The target is the gamma subunit of citrate lyase, an acyl carrier protein, from Negativicutes. The binder is a nanobody, modelled against a site made up of one face of a helix, a neighbouring strand and the adjoining loops.

Target sequence: MELISKGRAGTLESGDICVVVEKCSDKGILIDLDSSVASLFGREIKAVITKTIQDLGFTSGVKVTATDKGALNCTIAARITAAVYRAAESTEFSWK

Starting nanobody: EVQLVESGGGLVQAGGSLRLSCVASGITYDLYLAAWYRQPPGNERDWVATIIDDETFYADSVKGRFTVSRDNAKNTLYLQMNSLEPEDTATYYCWDINKNIWGQGTLVTVSS

Folding the sequences together gives this model.
């Protein structure tokens, strides 16, 4: 699976996270996080994003831009997964 | 300003061991979310291992041979490399994923 465009998932509503996943030239996984709870949970949010990206088979050349409004870890993982499939333009993920 | 400095690279015979260190400069800094990558001569930078808090993850090619650990008191990330093979020859980089800071790299050469 290869990233060929931007993929977006989630909303800016309370308890959600809005993510954009895209290909980049960086050698790793670049995370740009804006979170209403960043001082307390920013490390955990970045950890969940990193783990989810790696589990999907990406270890470099990925940029994630995320705006968090207090999402649970399971929501973060789900939004990242959806955004990755959309960035890869997978037909397996046909509803939005 | 925060910098990462790798060390411990060198020439080693196949089957040997090396321990790489990555020292983070900076007070109150931890390597909570960090990784090792390597760049073989003439190739792209490849993922080796990731540490997230106390949980570690490894590329299939190094599982069982390499171990990542962290010493928070010393702000140091380690890569213990055992049963080295010529294919492990590369420049090894540490990366602080949280702050997006890369080290300058340390060269490991494995001869047969």
């Amino acid at each position: 699976m290869e990233l060929i465009s931007k993929g977006r998932a989630g909303t800016l509503e309370s308890g959600d996270i809005c993510v954009v996943v895209e290909k980049c030239s960086d050698k790793g996984i670049l995370i740009d996080l804006d979170s209403s709870v960043a001082s307390l949970f920013g490390r955990e949010i970045k950890a969940v994003i990193t783990k989810t990206i790696q589990d999907l088979g990406f270890t470099s050349g990925v940029k994630v831009t995320a705006t968090d409004k207090g999402a649970l870890n399971c929501t973060i993982a789900a939004r990242i997964t959806a955004a990755v499939y959309r960035a890869a333009e997978s037909t397996e993920f046909s509803w939005k | 300003e925060v910098q990462l400095v790798e060390s411990g690279g060198g020439l080693v015979q196949a089957g040997g061991s090396l321990r790489l260190s990555c020292v983070a400069s900076g007070i109150t800094y931890d390597l909570y979310l960090a990784a090792w990558y390597r760049q073989p001569p003439g190739n792209e930078r490849d993922w080796v291992a990731t540490i997230i808090d106390d949980e570690t993850f490894y590329a299939d090619s190094v599982k069982g041979r390499f171990t990542v650990s962290r010493d928070n008191a010393k702000n140091t990330l380690y890569l213990q490399m055992n049963s080295l093979e010529p294919e492990d020859t590369a420049t090894y980089y540490c990366w602080d994923i949280n702050k997006n800071i890369w080290g300058q790299g340390t060269l490991v050469t494995v001869s047969s």

Residues are numbered sequentially along each chain, not by an antibody scheme. The target's helix presents R43, K46, A47, T50, K51, Q54 and D55, its strand I29 to I31, and its loops K27, G28 and T59. The nanobody's CDR1 and CDR2 loops face the helix, CDR3 spans strand and helix, and framework residues meet the target's loops. All structures and binding effects here are computed, not measured, and may be mistaken.

## Position 97: aspartate

What does I to D at position 97, in CDR3, do? Predicted affinity decreases sharply. The isoleucine only grazes target I29 and T50, yet with aspartate the nanobody cannot be placed reliably. Burying a charge here may be costly.

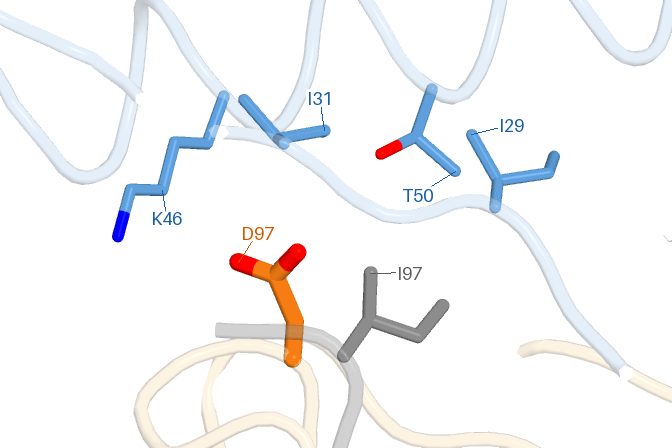
I to D at position 97, laid onto the earlier pose, with the old side chain gray, the new one orange, and target I29, I31, K46 and T50 blue. These views use one predicted model apiece and draw its polar contacts as dashes; some don't hold up in repeat predictions, and the text doesn't count them.

## Position 97: glutamine

How does I to Q at position 97 compare? It is predicted to strengthen binding and becomes the incumbent, the design on which further edits are made. Glutamine turns glancing contacts into hydrogen bonds with target T50 and the backbone of target I29, so a neutral amide seems well suited to linking helix and strand. Elsewhere, binder Y37 gains contact with target G28 and binder D53 a salt bridge to target R43, while binder L33 leaves target A47.

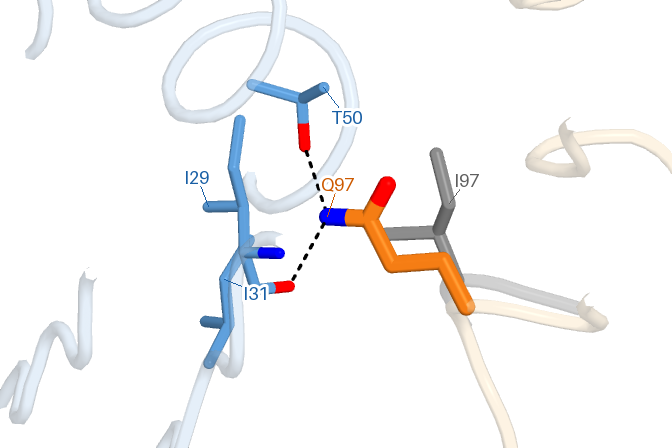
I to Q at position 97, with target I29, I31 and T50.

## Position 55: alanine

Does E to A at position 55, in CDR2, matter? The prediction hardly moves, and the incumbent stays. Glutamate only brushes target K51, so alanine, with no lasting contact, apparently gives up little.

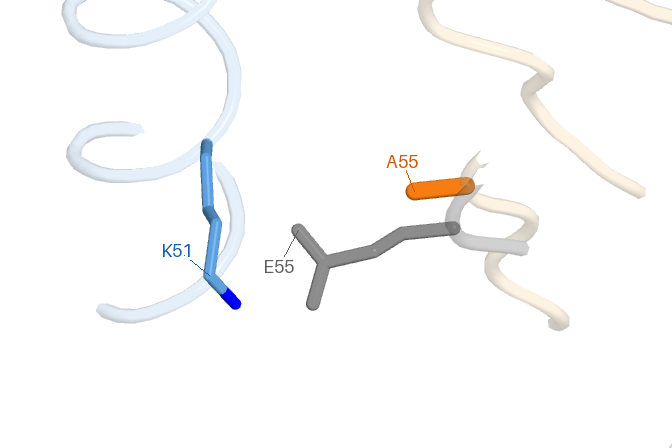
E to A at position 55, beside target K51.

## Position 32: glutamate

What follows from Y to E at position 32, in CDR1? The variant comes out behind in the prediction. Both side chains rest against target R43, and glutamate adds a salt bridge to it. The aromatic ring may be worth more here than an extra charge pair.

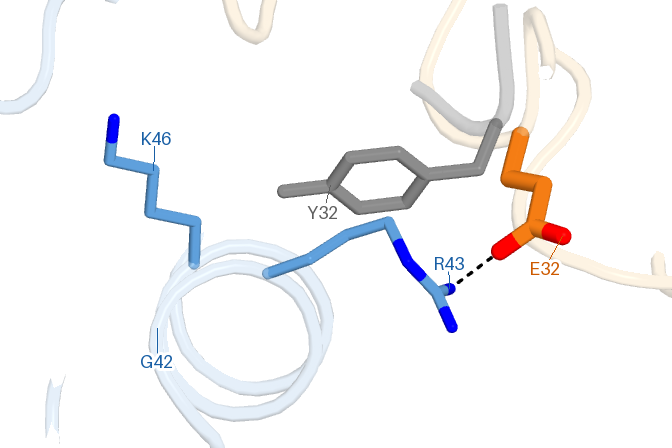
Y to E at position 32, with target G42, R43 and K46.

## Position 55: aspartate

What about E to D at position 55? Predicted affinity is essentially unchanged, so glutamate remains. The shorter acid makes no steady contact, but the touch on target K51 that it forfeits is already faint.

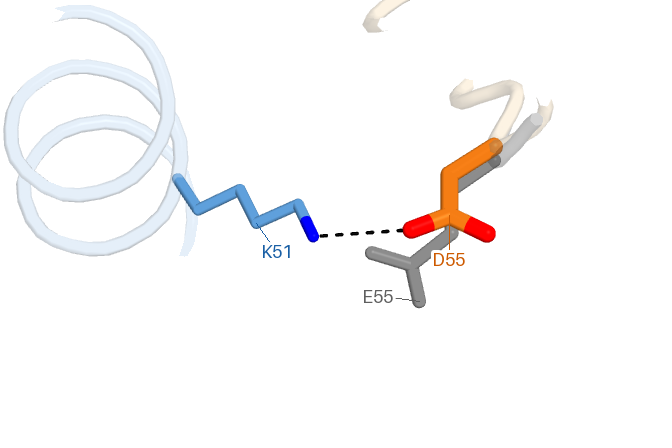
E to D at position 55, near target K51.

## Position 57: isoleucine

How does F to I at position 57, in CDR2, fare? It comes out level in the prediction and is not kept. Isoleucine lies against target K51 as phenylalanine does, suggesting that this contact needs no ring.

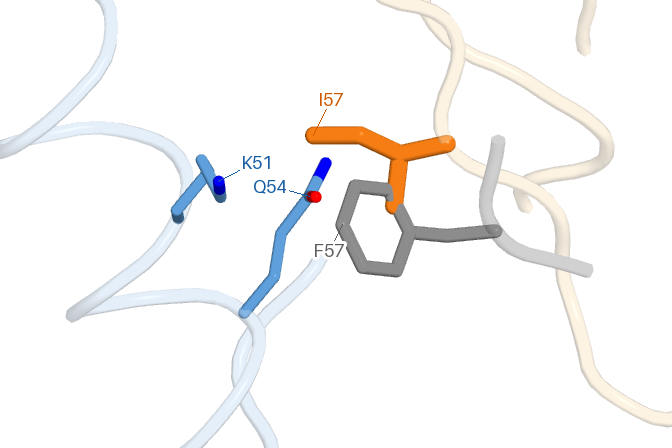
F to I at position 57, with target K51 and Q54.

## Position 98: glycine

What is the effect of N to G at position 98, in CDR3? Predicted binding is about the same, and the incumbent stands. Asparagine hydrogen-bonds to target K46, and glycine does so through its backbone, which may explain why the side chain is dispensable.

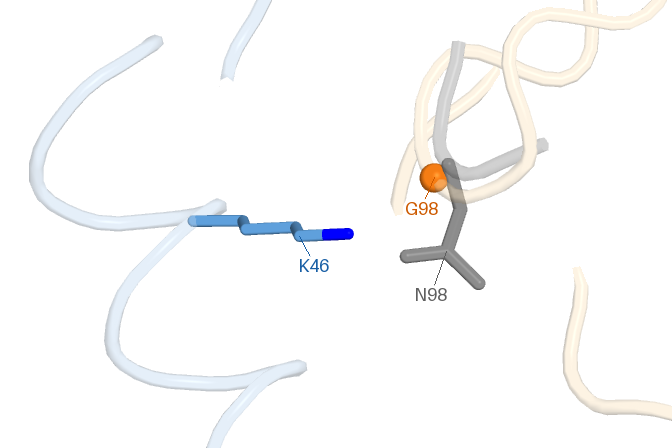
N to G at position 98, beside target K46.

## Position 53: leucine

Does D to L at position 53, in CDR2, shift anything? Predicted affinity holds steady, and the edit is set aside. A salt bridge to target R43 gives way to light touches on target R43 and A47, so that bridge seems to contribute little.

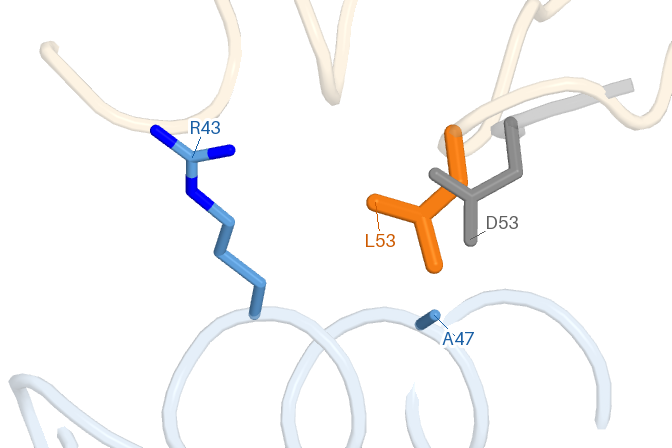
D to L at position 53, with target R43 and A47.

## Position 97: arginine

What happens with Q to R at position 97? The edit is predicted to weaken binding greatly. It removes the glutamine that bonds to target I29 and T50, and no dependable binding arrangement emerges. Taken with aspartate, this suggests that the position tolerates neither charge, and arginine's length may add crowding.

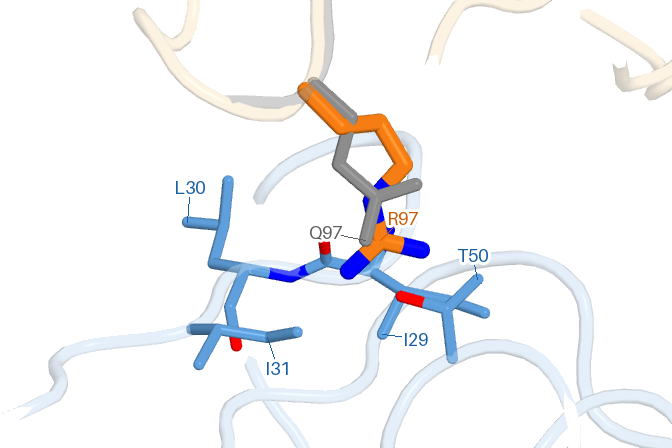
Q to R at position 97, laid onto the earlier pose, with target I29, L30, I31 and T50.

## Position 32: proline

Where does Y to P at position 32 leave the design? Predicted affinity decreases. Proline still sits against target R43, so the contacts alone do not explain the drop. Losing the aromatic face or constraining the loop could be responsible.

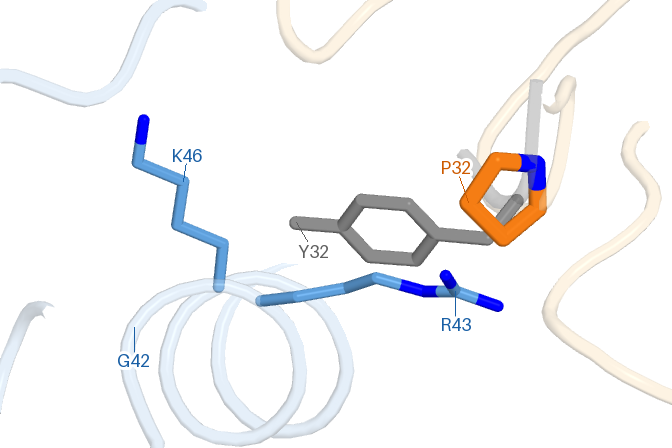
Y to P at position 32, near target G42, R43 and K46.

## Position 50: isoleucine

What comes of T to I at position 50, in the binder's CDR2? This variant falls far behind in the prediction. Threonine both nestles against target Q54 and hydrogen-bonds to it, whereas the isoleucine variant finds no convincing fit. Probably the missing hydroxyl, the added bulk or both are to blame.

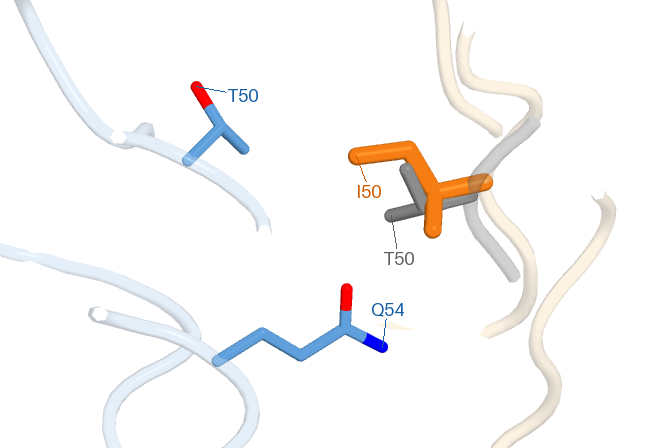
T to I at binder position 50, with the target's own T50 and Q54.

## Position 32: histidine

How does Y to H at position 32 turn out? The prediction is roughly a tie, and tyrosine stays. Histidine keeps the contact with target R43, though binder N100 loses its contact with target L30. Unlike glutamate and proline, histidine offers a flat aromatic ring, which may be what suits this arginine.

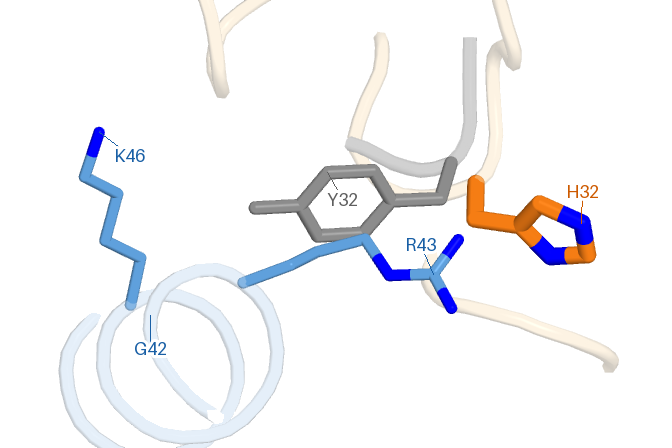
Y to H at position 32, with target G42, R43 and K46.

## Position 98: leucine

What does N to L at position 98 bring? Predicted affinity increases, making this variant the incumbent. Leucine trades the hydrogen bond to target K46 for packing against target R43 and K46. Both have long hydrocarbon stems beneath their charged tips, which plausibly suit a nonpolar partner. The gain comes even though binder I52, D53 and N100 lose their contacts with target T50, R43 and L30, respectively.

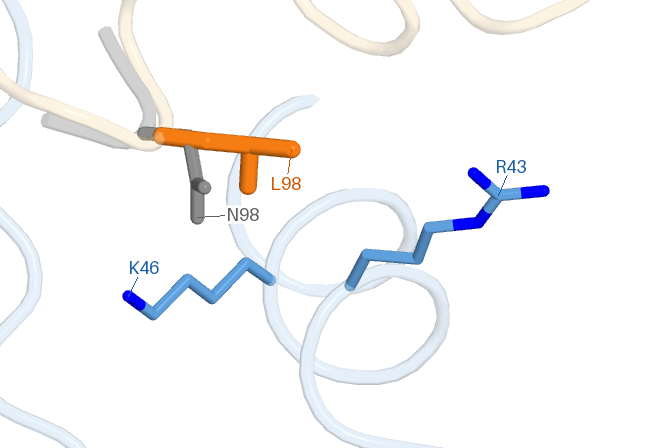
N to L at position 98, beside target R43 and K46.

## Position 52: phenylalanine

How does the design respond to I to F at position 52, in CDR2? Predicted binding weakens drastically. Isoleucine tucks against target A47 and K51, while phenylalanine leaves the nanobody's placement uncertain. The ring is probably too large for this space beside the helix.

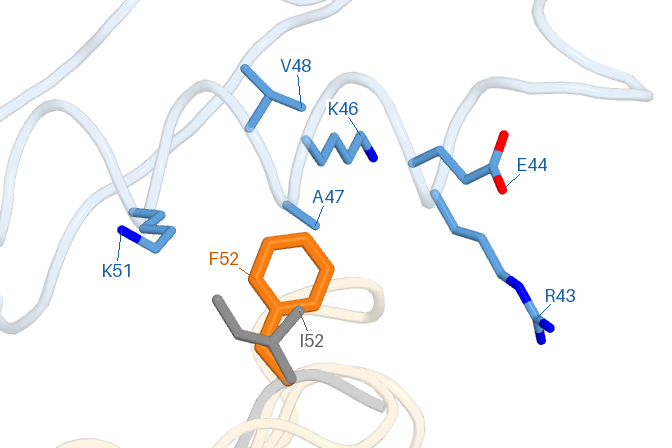
I to F at position 52, laid onto the earlier pose, with target residues including A47, V48 and K51.

## Position 57: arginine

What changes with F to R at position 57? The variant comes out ahead in the prediction and takes over as incumbent. Arginine retains the packing against target K51 and adds hydrogen bonds to that residue's backbone and to target Q54, plus a salt bridge to target D55. Its long stem and branched, charged tip appear to match this stretch of helix. Binder E55 also gains a salt bridge to target K51, while binder L33 leaves target T50.

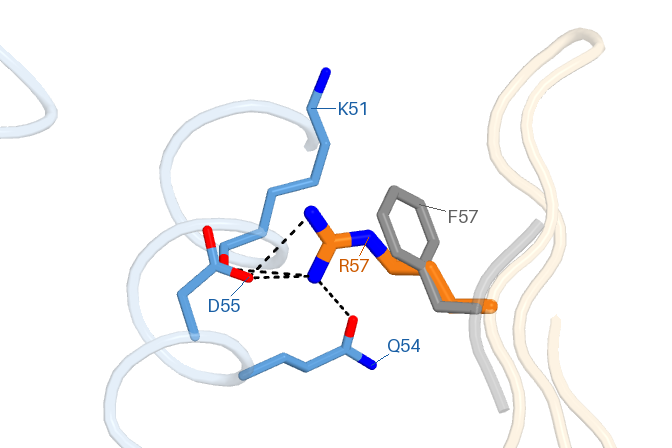
F to R at position 57, with target K51, Q54 and D55.

## Position 57: lysine

What results from R to K at position 57? It is predicted to weaken binding, so arginine stays. Lysine keeps the salt bridge to target D55 and leans on target Q54, but loses both hydrogen bonds and the packing against target K51. Binder L33 regains target T50, and binder I52 loses target A47. Positive charge alone seems not to replace arginine's several hydrogen-bonding groups.

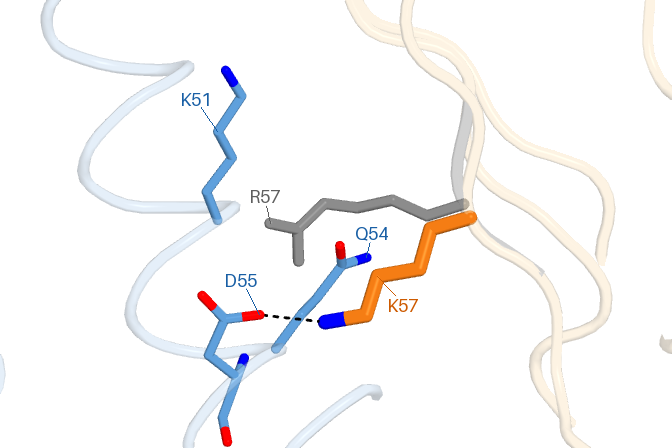
R to K at position 57, near target K51, Q54 and D55.

## Position 30: threonine

Does D to T at position 30, in CDR1, make a difference? Predicted affinity is much the same, and the incumbent is retained. Aspartate forms a salt bridge with target R43 and threonine makes no stable contact, again suggesting that charge pairing with this arginine counts for little.

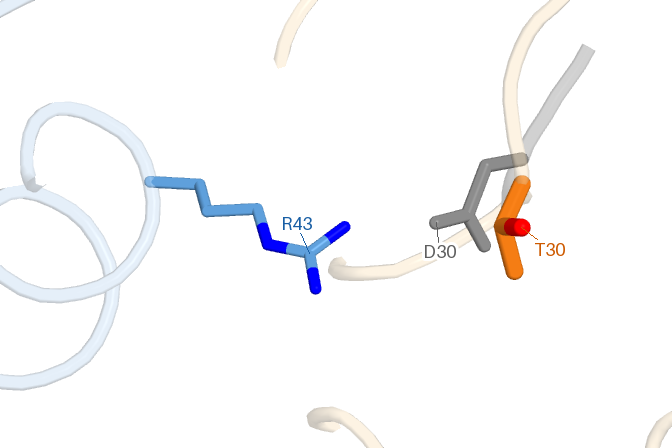
D to T at position 30, beside target R43.

## What the predictions favor

The best design overall carries I to Q at position 97, N to L at position 98 and F to R at position 57. It comes out far ahead of the start in the prediction, with a confidently modelled interface.

Final nanobody: EVQLVESGGGLVQAGGSLRLSCVASGITYDLYLAAWYRQPPGNERDWVATIIDDETRYADSVKGRFTVSRDNAKNTLYLQMNSLEPEDTATYYCWDQLKNIWGQGTLVTVSS

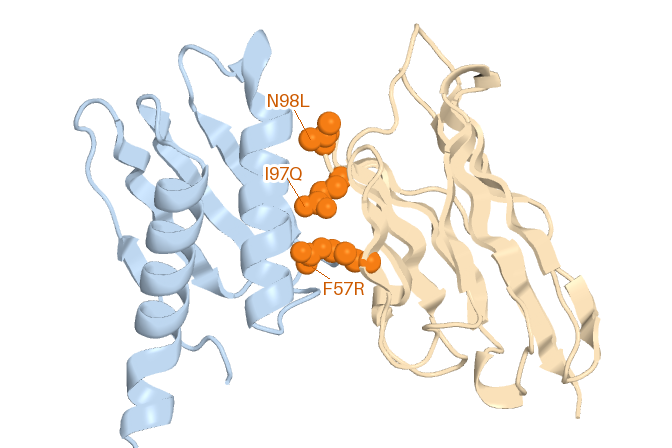
The final complex, with the target pale blue, the binder pale orange and the side chains that differ from the start as orange spheres.

The predictions favor a neutral amide at binder position 97 to link the target's strand and helix, leucine at 98 against target R43 and K46, and arginine at 57 to engage target K51, Q54 and D55 together. They also favor keeping the binder's small, polar T50, its aliphatic I52 and an aromatic ring at 32. Binder Y37, R45, W47, W95 and W102 cover the target's strand and loops, although no variant tests them.

The edits to avoid, by these predictions, are a charge at binder position 97, bulkier nonpolar residues at 50 or 52, glutamate or proline at 32, and lysine in place of arginine at 57. Binder positions 30, 53 and 55 tolerate the edits tried, though 55 is tested only before its salt bridge appears. Around target R43, packing seems to matter more than opposite charge.